Single substitutions in a nanobody designed against YajA

The starting design was a 123-residue nanobody (VHH) modelled in complex with the bacterial protein YajA.

Target sequence: MTIENTPENIKKLRKKIGLTQTECGEIFGVGLSTWQKKEAKTHNQLNLSKGEFEYLLLLAGEHPDYVLCKRNSDSGNN

Starting binder sequence: QLQLVETGGGLVKPGGSLRLSCVVSGFRLFNPRMAWVRQAPGKELEWVSSIVDLLDIIYYEDSVKGRFTISTDNAKNTLYLQMSSLKPEDTAVYYCARVEYTDDSPSDYELHWGQGTQVTVSS

Here is the predicted structure of the unmutated complex.
Amino acid sequence: MTIENTPENIKKLRKKIGLTQTECGEIFGVGLSTWQKKEAKTHNQLNLSKGEFEYLLLLAGEHPDYVLCKRNSDSGNN
Amino acid sequence: QLQLVETGGGLVKPGGSLRLSCVVSGFRLFNPRMAWVRQAPGKELEWVSSIVDLLDIIYYEDSVKGRFTISTDNAKNTLYLQMSSLKPEDTAVYYCARVEYTDDSPSDYELHWGQGTQVTVSS
């Protein structure tokens, strides 16, 4: 199933991870009001860039091709 | 087949320590927000701590700050709560929980939790 880069899906993905809008702003380097516009169905909505949306898919575990893995605290051997 | 299995509870004297474990199956522990919640006899559920592991976002309830530490082990798909300086007020059943929203739901979240593990702090 392909998830499209839409305000509705951006909101669903954030909720699935369990993040607040403020936390997403911090993660993606924008202010709260800018993040809220990315989830809003308005005349001047701002979609995520392709790279930003791919990262959101990875965080939510919804990316079709890749998964994220966290490096361990003692991961110096890679 | 989401399963959360808590272990590590027991009886401990005031000032003591315990480490609770939550072994997770059916999903990757590290994607969603995970939490420890507790319920003392006759009381409502209380949030203790939460973590979004991939992002290192960690929260503690004021009454446990500096005494409890939430952490994860990626290799074991396991969530931990290290408890120290335990007080009688910490006596409760402790639950590991996954935090989710449903599609089209309000801004509230849902909790999915295991059977719990009893912690008793008593002389």
């Amino acid at each position: 199933m392909t998830i499209e880069n839409t305000p509705e899906n951006i909101k669903k993905l954030r909720k699935k991870i369990g993040l607040t809008q403020t936390e997403c702003g911090e993660i993606f380097g924008v202010g709260l009001s800018t993040w809220q516009k990315k989830e809003a169905k308005t005349h001047n909505q701002l979609n995520l860039s392709k790279g930003e949306f791919e990262y959101l898919l990875l965080l939510a575990g919804e990316h079709p091709d890749y998964v994220l893995c966290k490096r361990n605290s003692d991961s110096g051997n890679n | 087949q989401l399963q959360l299995v808590e272990t590590g509870g027991g009886l401990v004297k005031p000032g003591g320590s315990l480490r609770l474990s939550c072994v997770v199956s059916g999903f990757r522990l590290f994607n969603p927000r995970m939490a420890w919640v507790r319920q003392a006899p006759g009381k409502e559920l209380e949030w203790v701590s939460s973590i979004v592991d991939l992002l290192d976002i960690i929260y503690y309830e004021d009454s446990v700050k500096g005494r409890f530490t939430i952490s994860t082990d990626n290799a074991k798909n396991t969530l931990y709560l290290q408890m120290s300086s335990l007080k009688p007020e910490d006596t409760a059943v402790y639950y590991c929980a996954r935090v989710e929203y449903t599609d089209d739901s309000p801004s509230d979240y849902e909790l999915h939790w295991g059977q719990g593990t009893q912690v008793t702090v008593s002389s």

All structures and binding effects described here were computed, not measured. Residues are numbered sequentially along each chain, without an antibody numbering scheme.

All three binding loops (CDRs) met the target. In CDR1, Arg28 hydrogen-bonded to the backbone of target Leu68, while Arg33 engaged target Ile17, Gly18 and Glu23. In CDR2, Leu54 and Leu55 covered a hydrophobic patch formed by target Leu19, Leu59 and Leu68, and Asp53 and Asp56 paired with target Lys70. In CDR3, Tyr101 rested on target Gly18. Each variant was compared with the parent sequence, meaning the best design at that point.

(1) The N31V variant was predicted to lose affinity and was set aside. Asn31, in CDR1, had lightly contacted target Ile17, Leu59, Ala60 and Gly61. Valine packed against Leu59, but the binder shifted. Despite new packing elsewhere, backbone hydrogen bonds to target Ile17 and Lys70 were lost, which may have outweighed the gains.

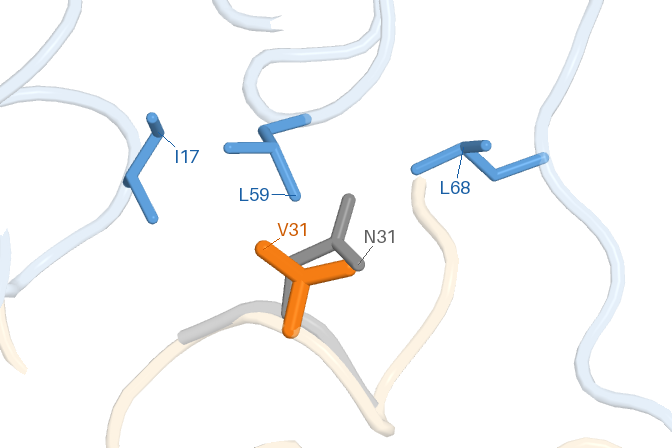
N31V near target Ile17, Leu59 and Leu68, with the parent overlaid on the new pose (old side chain gray, new side chain orange, target residues blue). Only one of the repeated predictions is pictured each time, with dashes for its possible hydrogen bonds; the description keeps to bonds found in a majority of the models.

(2) The R33L variant was computed to bind far less tightly than the parent sequence. Binder Arg33 had hydrogen-bonded to the backbones of target Ile17 and Gly18 and formed a salt bridge with Glu23. Leucine is shorter and cannot pair with a carboxylate. The variant could not be placed reliably on the target, so its contacts were unknown.

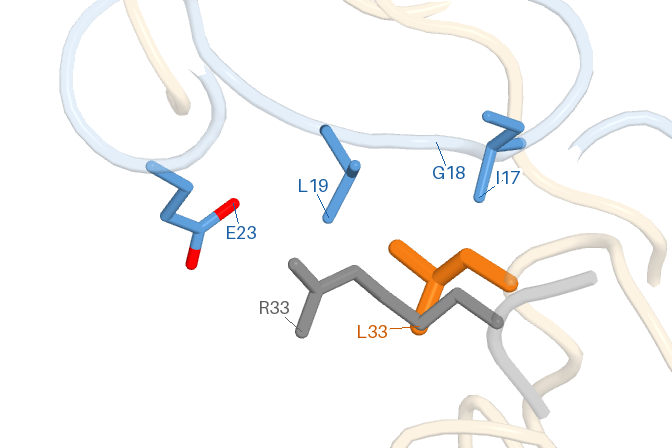
R33L beside target Ile17, Gly18, Leu19 and Glu23.

(3) When P32H was introduced, the modelled complex was tighter, and the substitution was carried forward. Pro32, in CDR1, had only grazed target Lys16 and Ile17. Histidine packed against Lys16 and hydrogen-bonded to its backbone. Proline has no hydrogen-bond donor, so the gain plausibly came from engaging backbone at the end of this target helix.

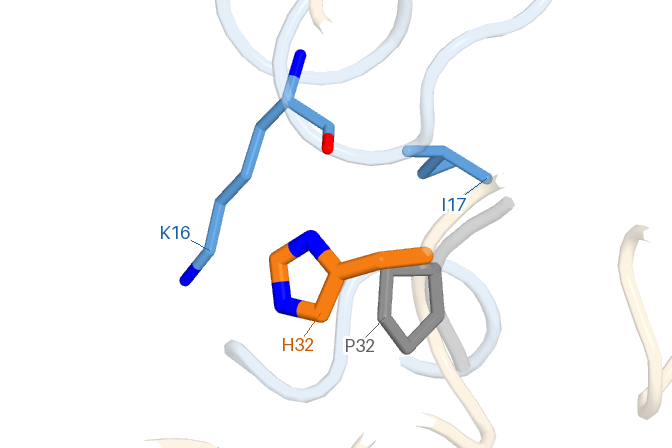
P32H beside target Lys16 and Ile17.

(4) The V99L variant kept about the same predicted affinity and was not adopted. In CDR3, valine had lain loosely against target Ile17 and Gly18, and leucine lay just as loosely against Lys16 and Gly18. The extra carbon added no firm packing.

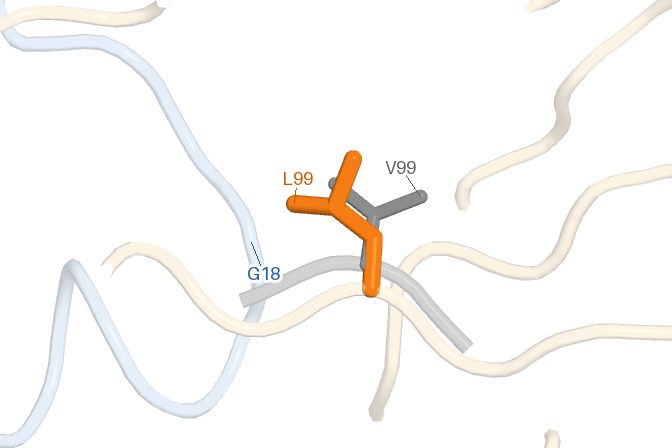
V99L near target Gly18.

(5) The Y101M variant was predicted to bind more tightly than the parent sequence and replaced it. In the parent, binder Tyr101 had packed against target Lys15, Gly18 and Leu19. Methionine preserved these contacts and added a backbone-to-backbone hydrogen bond with Lys15. Its slimmer, flexible side chain may have let the two main chains approach.

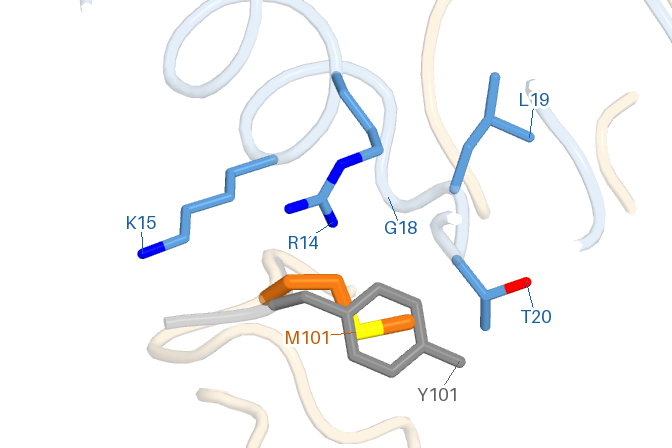
Y101M among target Arg14, Lys15, Gly18, Leu19 and Thr20.

(6) With N31D, the computed complex was weaker. In this parent, binder Asn31 hydrogen-bonded to the backbone of target Leu59 and packed against Ala60. Aspartate made only glancing contacts, although binder Arg28 gained a bond to target Leu68. A carboxylate cannot donate a hydrogen bond to a backbone carbonyl as an amide can, which probably explained the loss.

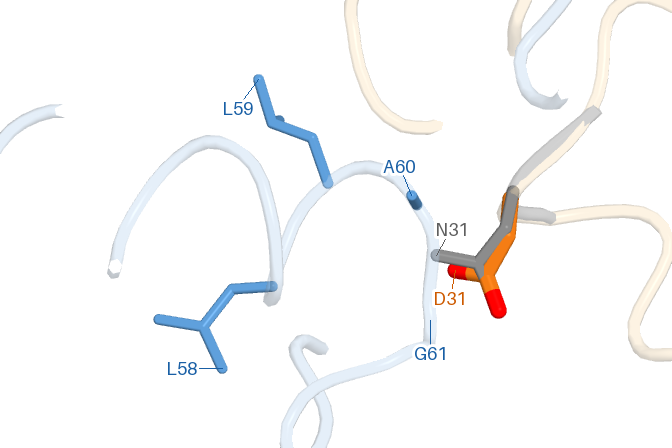
N31D beside target Leu58, Leu59, Ala60 and Gly61.

(7) The E100T variant roughly retained its predicted affinity, and Glu100 stayed. Either side chain at this CDR3 position only brushed target Lys15 and Lys16. Despite the nearby positive charges, the glutamate had no salt bridge to lose.

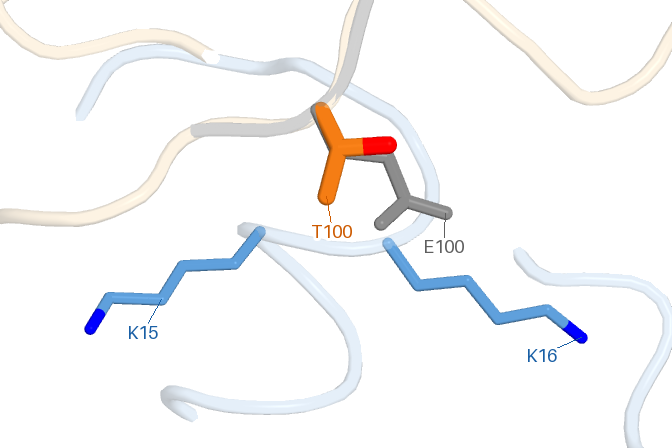
E100T near target Lys15 and Lys16.

(8) The H32T variant was modelled as binding far less tightly than the parent sequence. Threonine lost the histidine's hydrogen bond and packing with target Lys16, leaving faint contacts like those of the original proline. Nearby packing also rearranged: binder Phe30 moved from target Lys70 to Ala60 and Gly61, and binder Asn31 and Leu54 lost their hold on target Ala60 and Leu59, respectively. Histidine therefore seemed to help seat the surrounding interface as well.

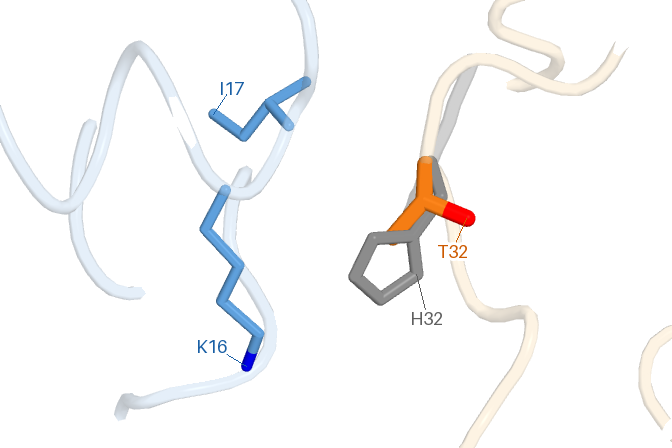
H32T beside target Lys16 and Ile17.

(9) When R28D was introduced, predicted binding was little different, and the parent sequence stood. Binder Arg28 by now only skimmed target Val67 and Leu68, and aspartate made no lasting contact. Tolerance of a charge reversal suggested a peripheral position.

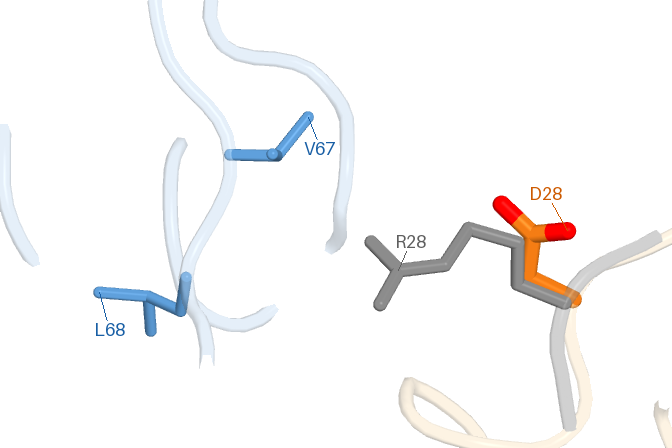
R28D near target Val67 and Leu68.

(10) The Y109V variant had about the same computed affinity and was not kept. Neither side chain at this CDR3 position contacted the target consistently. A backbone hydrogen bond between binder Thr102 and target Lys15 disappeared without evident cost.

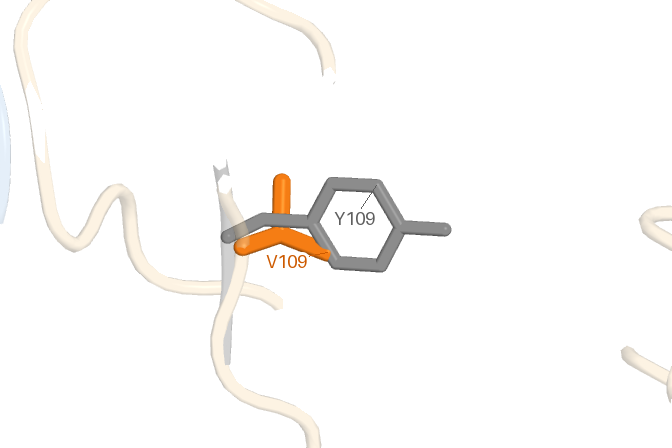
Y109V, with no target residue close enough to be drawn.

(11) The R33N variant was predicted to bind less tightly than the parent sequence. Asparagine preserved the hydrogen bonds to target Ile17 and Gly18 and the packing on Gly18, but lost the salt bridge to Glu23. The bond from binder Thr102 also disappeared, but it had seemed dispensable in Y109V, leaving the missing charge pair as the likelier cause.

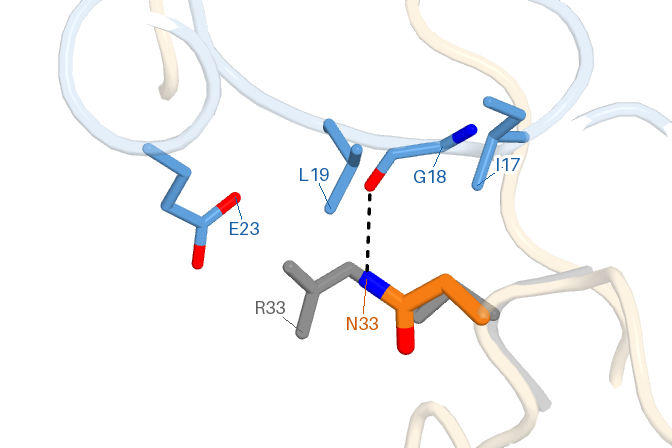
R33N beside target Ile17, Gly18, Leu19 and Glu23.

(12) With D53P, the modelled complex was about as tight as before, and Asp53 was retained. Proline gave up a salt bridge to target Lys70 but kept the backbone hydrogen bond to it, while binder Asn31 gained packing on target Gly61. Binder Asp56 also paired with Lys70, perhaps making a second acidic partner redundant.

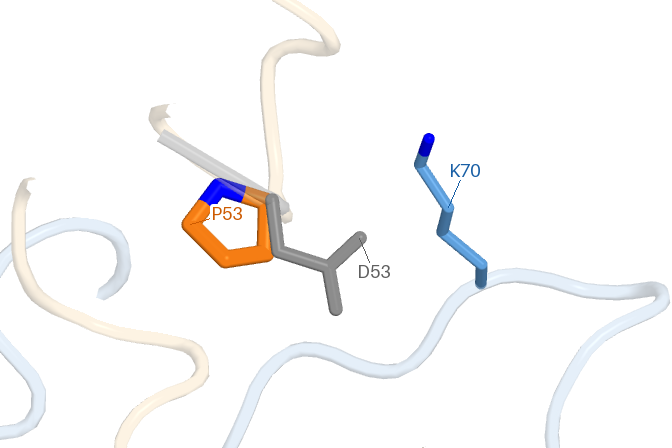
D53P beside target Lys70.

(13) The R33Y variant showed a large loss of predicted affinity. As with leucine, no dependable binding orientation emerged. Tyrosine lacks the charge that paired Arg33 with target Glu23, but so did asparagine, which cost less. Bulky, largely nonpolar groups may additionally fit poorly against the target backbone around Gly18.

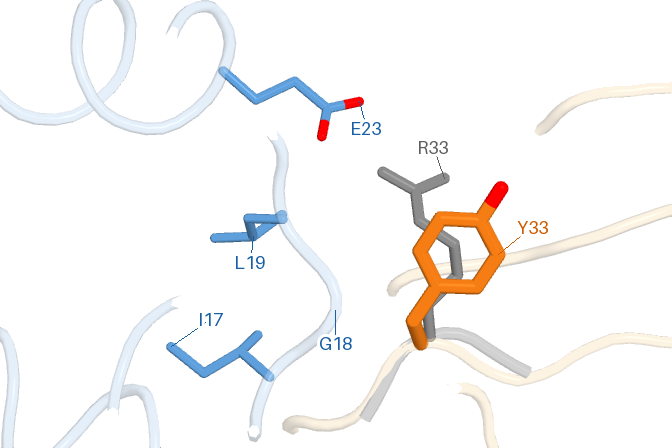
R33Y beside target Ile17, Gly18, Leu19 and Glu23.

(14) The L54V variant was computed to bind more tightly and became the parent sequence. In CDR2, valine packed against target Leu59 and Leu68, as leucine had, and binder Asn31 gained packing on target Gly61. The smaller side chain may have fitted the patch better. However, D53P had gained the same Gly61 contact without improving, so the contacts did not fully explain the result.

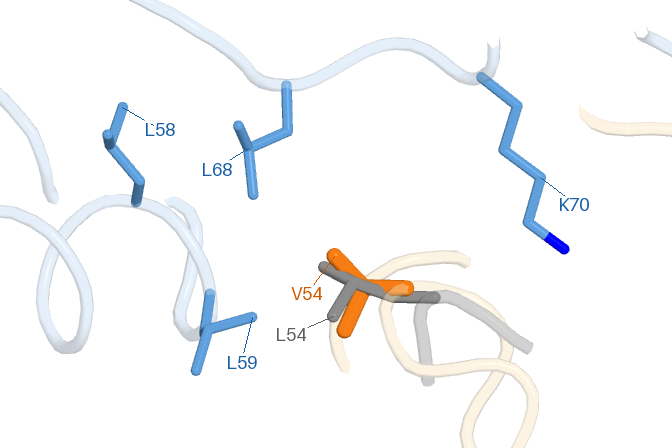
L54V among target Leu58, Leu59, Leu68 and Lys70.

(15) When E100T was introduced into this new parent, predicted binding was again essentially unchanged, and the substitution was not adopted. Both side chains remained at the fringe of target Lys15 and Lys16.

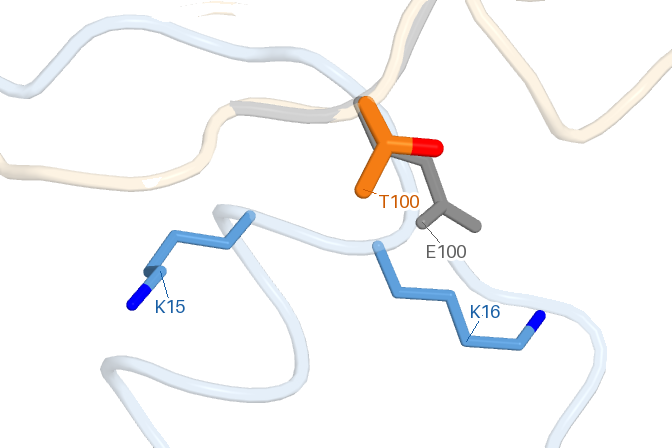
E100T alongside target Lys15 and Lys16.

(16) The D104E variant approximately held its predicted affinity, and Asp104 stayed. This CDR3 aspartate had formed salt bridges with target Lys11 and Arg14 and packed against Gln21, close to the like-charged Glu39. Glutamate kept this arrangement except for the Arg14 bridge, suggesting that the second ion pair added little.

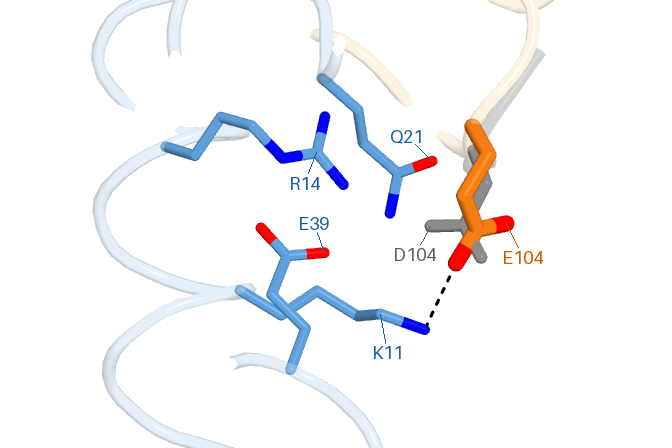
D104E among target Lys11, Arg14, Gln21 and Glu39.

(17) The N31L variant was expected to bind less tightly than the parent sequence. Leucine lost the asparagine's hydrogen bond to target Leu59 and its packing on Ala60 and Gly61. Binder Val54 also lost its packing on target Leu68, although binder Arg28 gained a bond to that residue. Together with N31V and N31D, this suggested that the site suited a small, neutral, polar side chain.

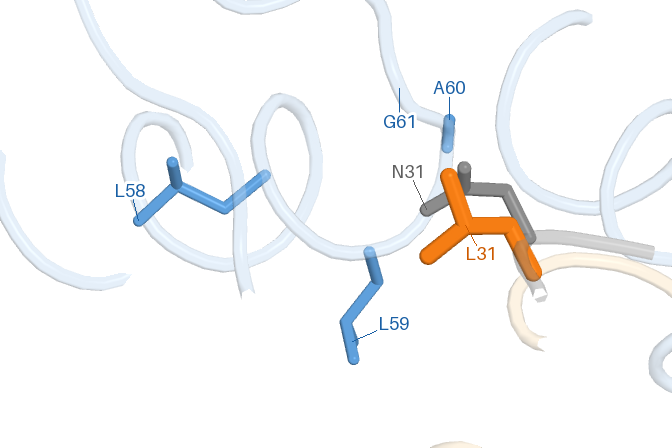
N31L beside target Leu58, Leu59, Ala60 and Gly61.

The best design combined P32H, Y101M and L54V. It was predicted to bind far better than the starting design, and its interface was modelled with confidence.

Final binder sequence: QLQLVETGGGLVKPGGSLRLSCVVSGFRLFNHRMAWVRQAPGKELEWVSSIVDVLDIIYYEDSVKGRFTISTDNAKNTLYLQMSSLKPEDTAVYYCARVEMTDDSPSDYELHWGQGTQVTVSS

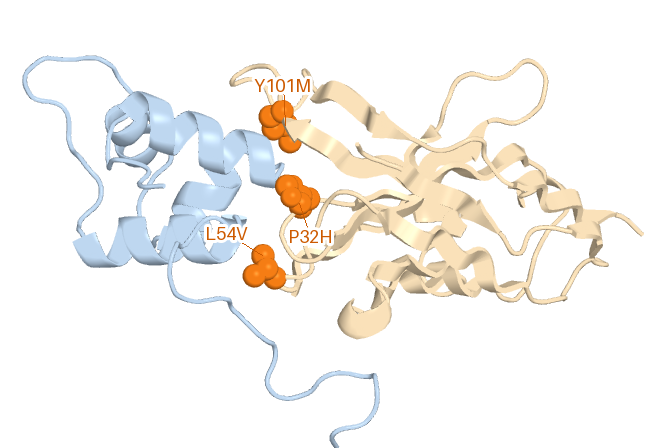
The final complex, with the target pale blue, the binder pale orange and the side chains that differ from the start shown as orange spheres.

Overall, the predictions favored a CDR1 that hydrogen-bonded to the target's backbone: a neutral amide at binder position 31 for target Leu59, histidine at 32 for Lys16, and arginine at 33 for Ile17 and Gly18, with its charge reaching Glu23. In CDR2, they favored compact Val54 on the target's leucine patch, next to Leu55 and an acidic partner for target Lys70, although Leu55 and Asp56 were never varied. In CDR3, they preferred flexible Met101 to tyrosine against target Lys15, Gly18 and Leu19, and accepted either acid at 104 near target Lys11. Binder positions 28, 53, 99, 100 and 109 tolerated the substitutions tried. The predictions disfavored hydrophobic or acidic residues at 31, threonine or proline at 32, and every tested replacement of Arg33, especially leucine and tyrosine.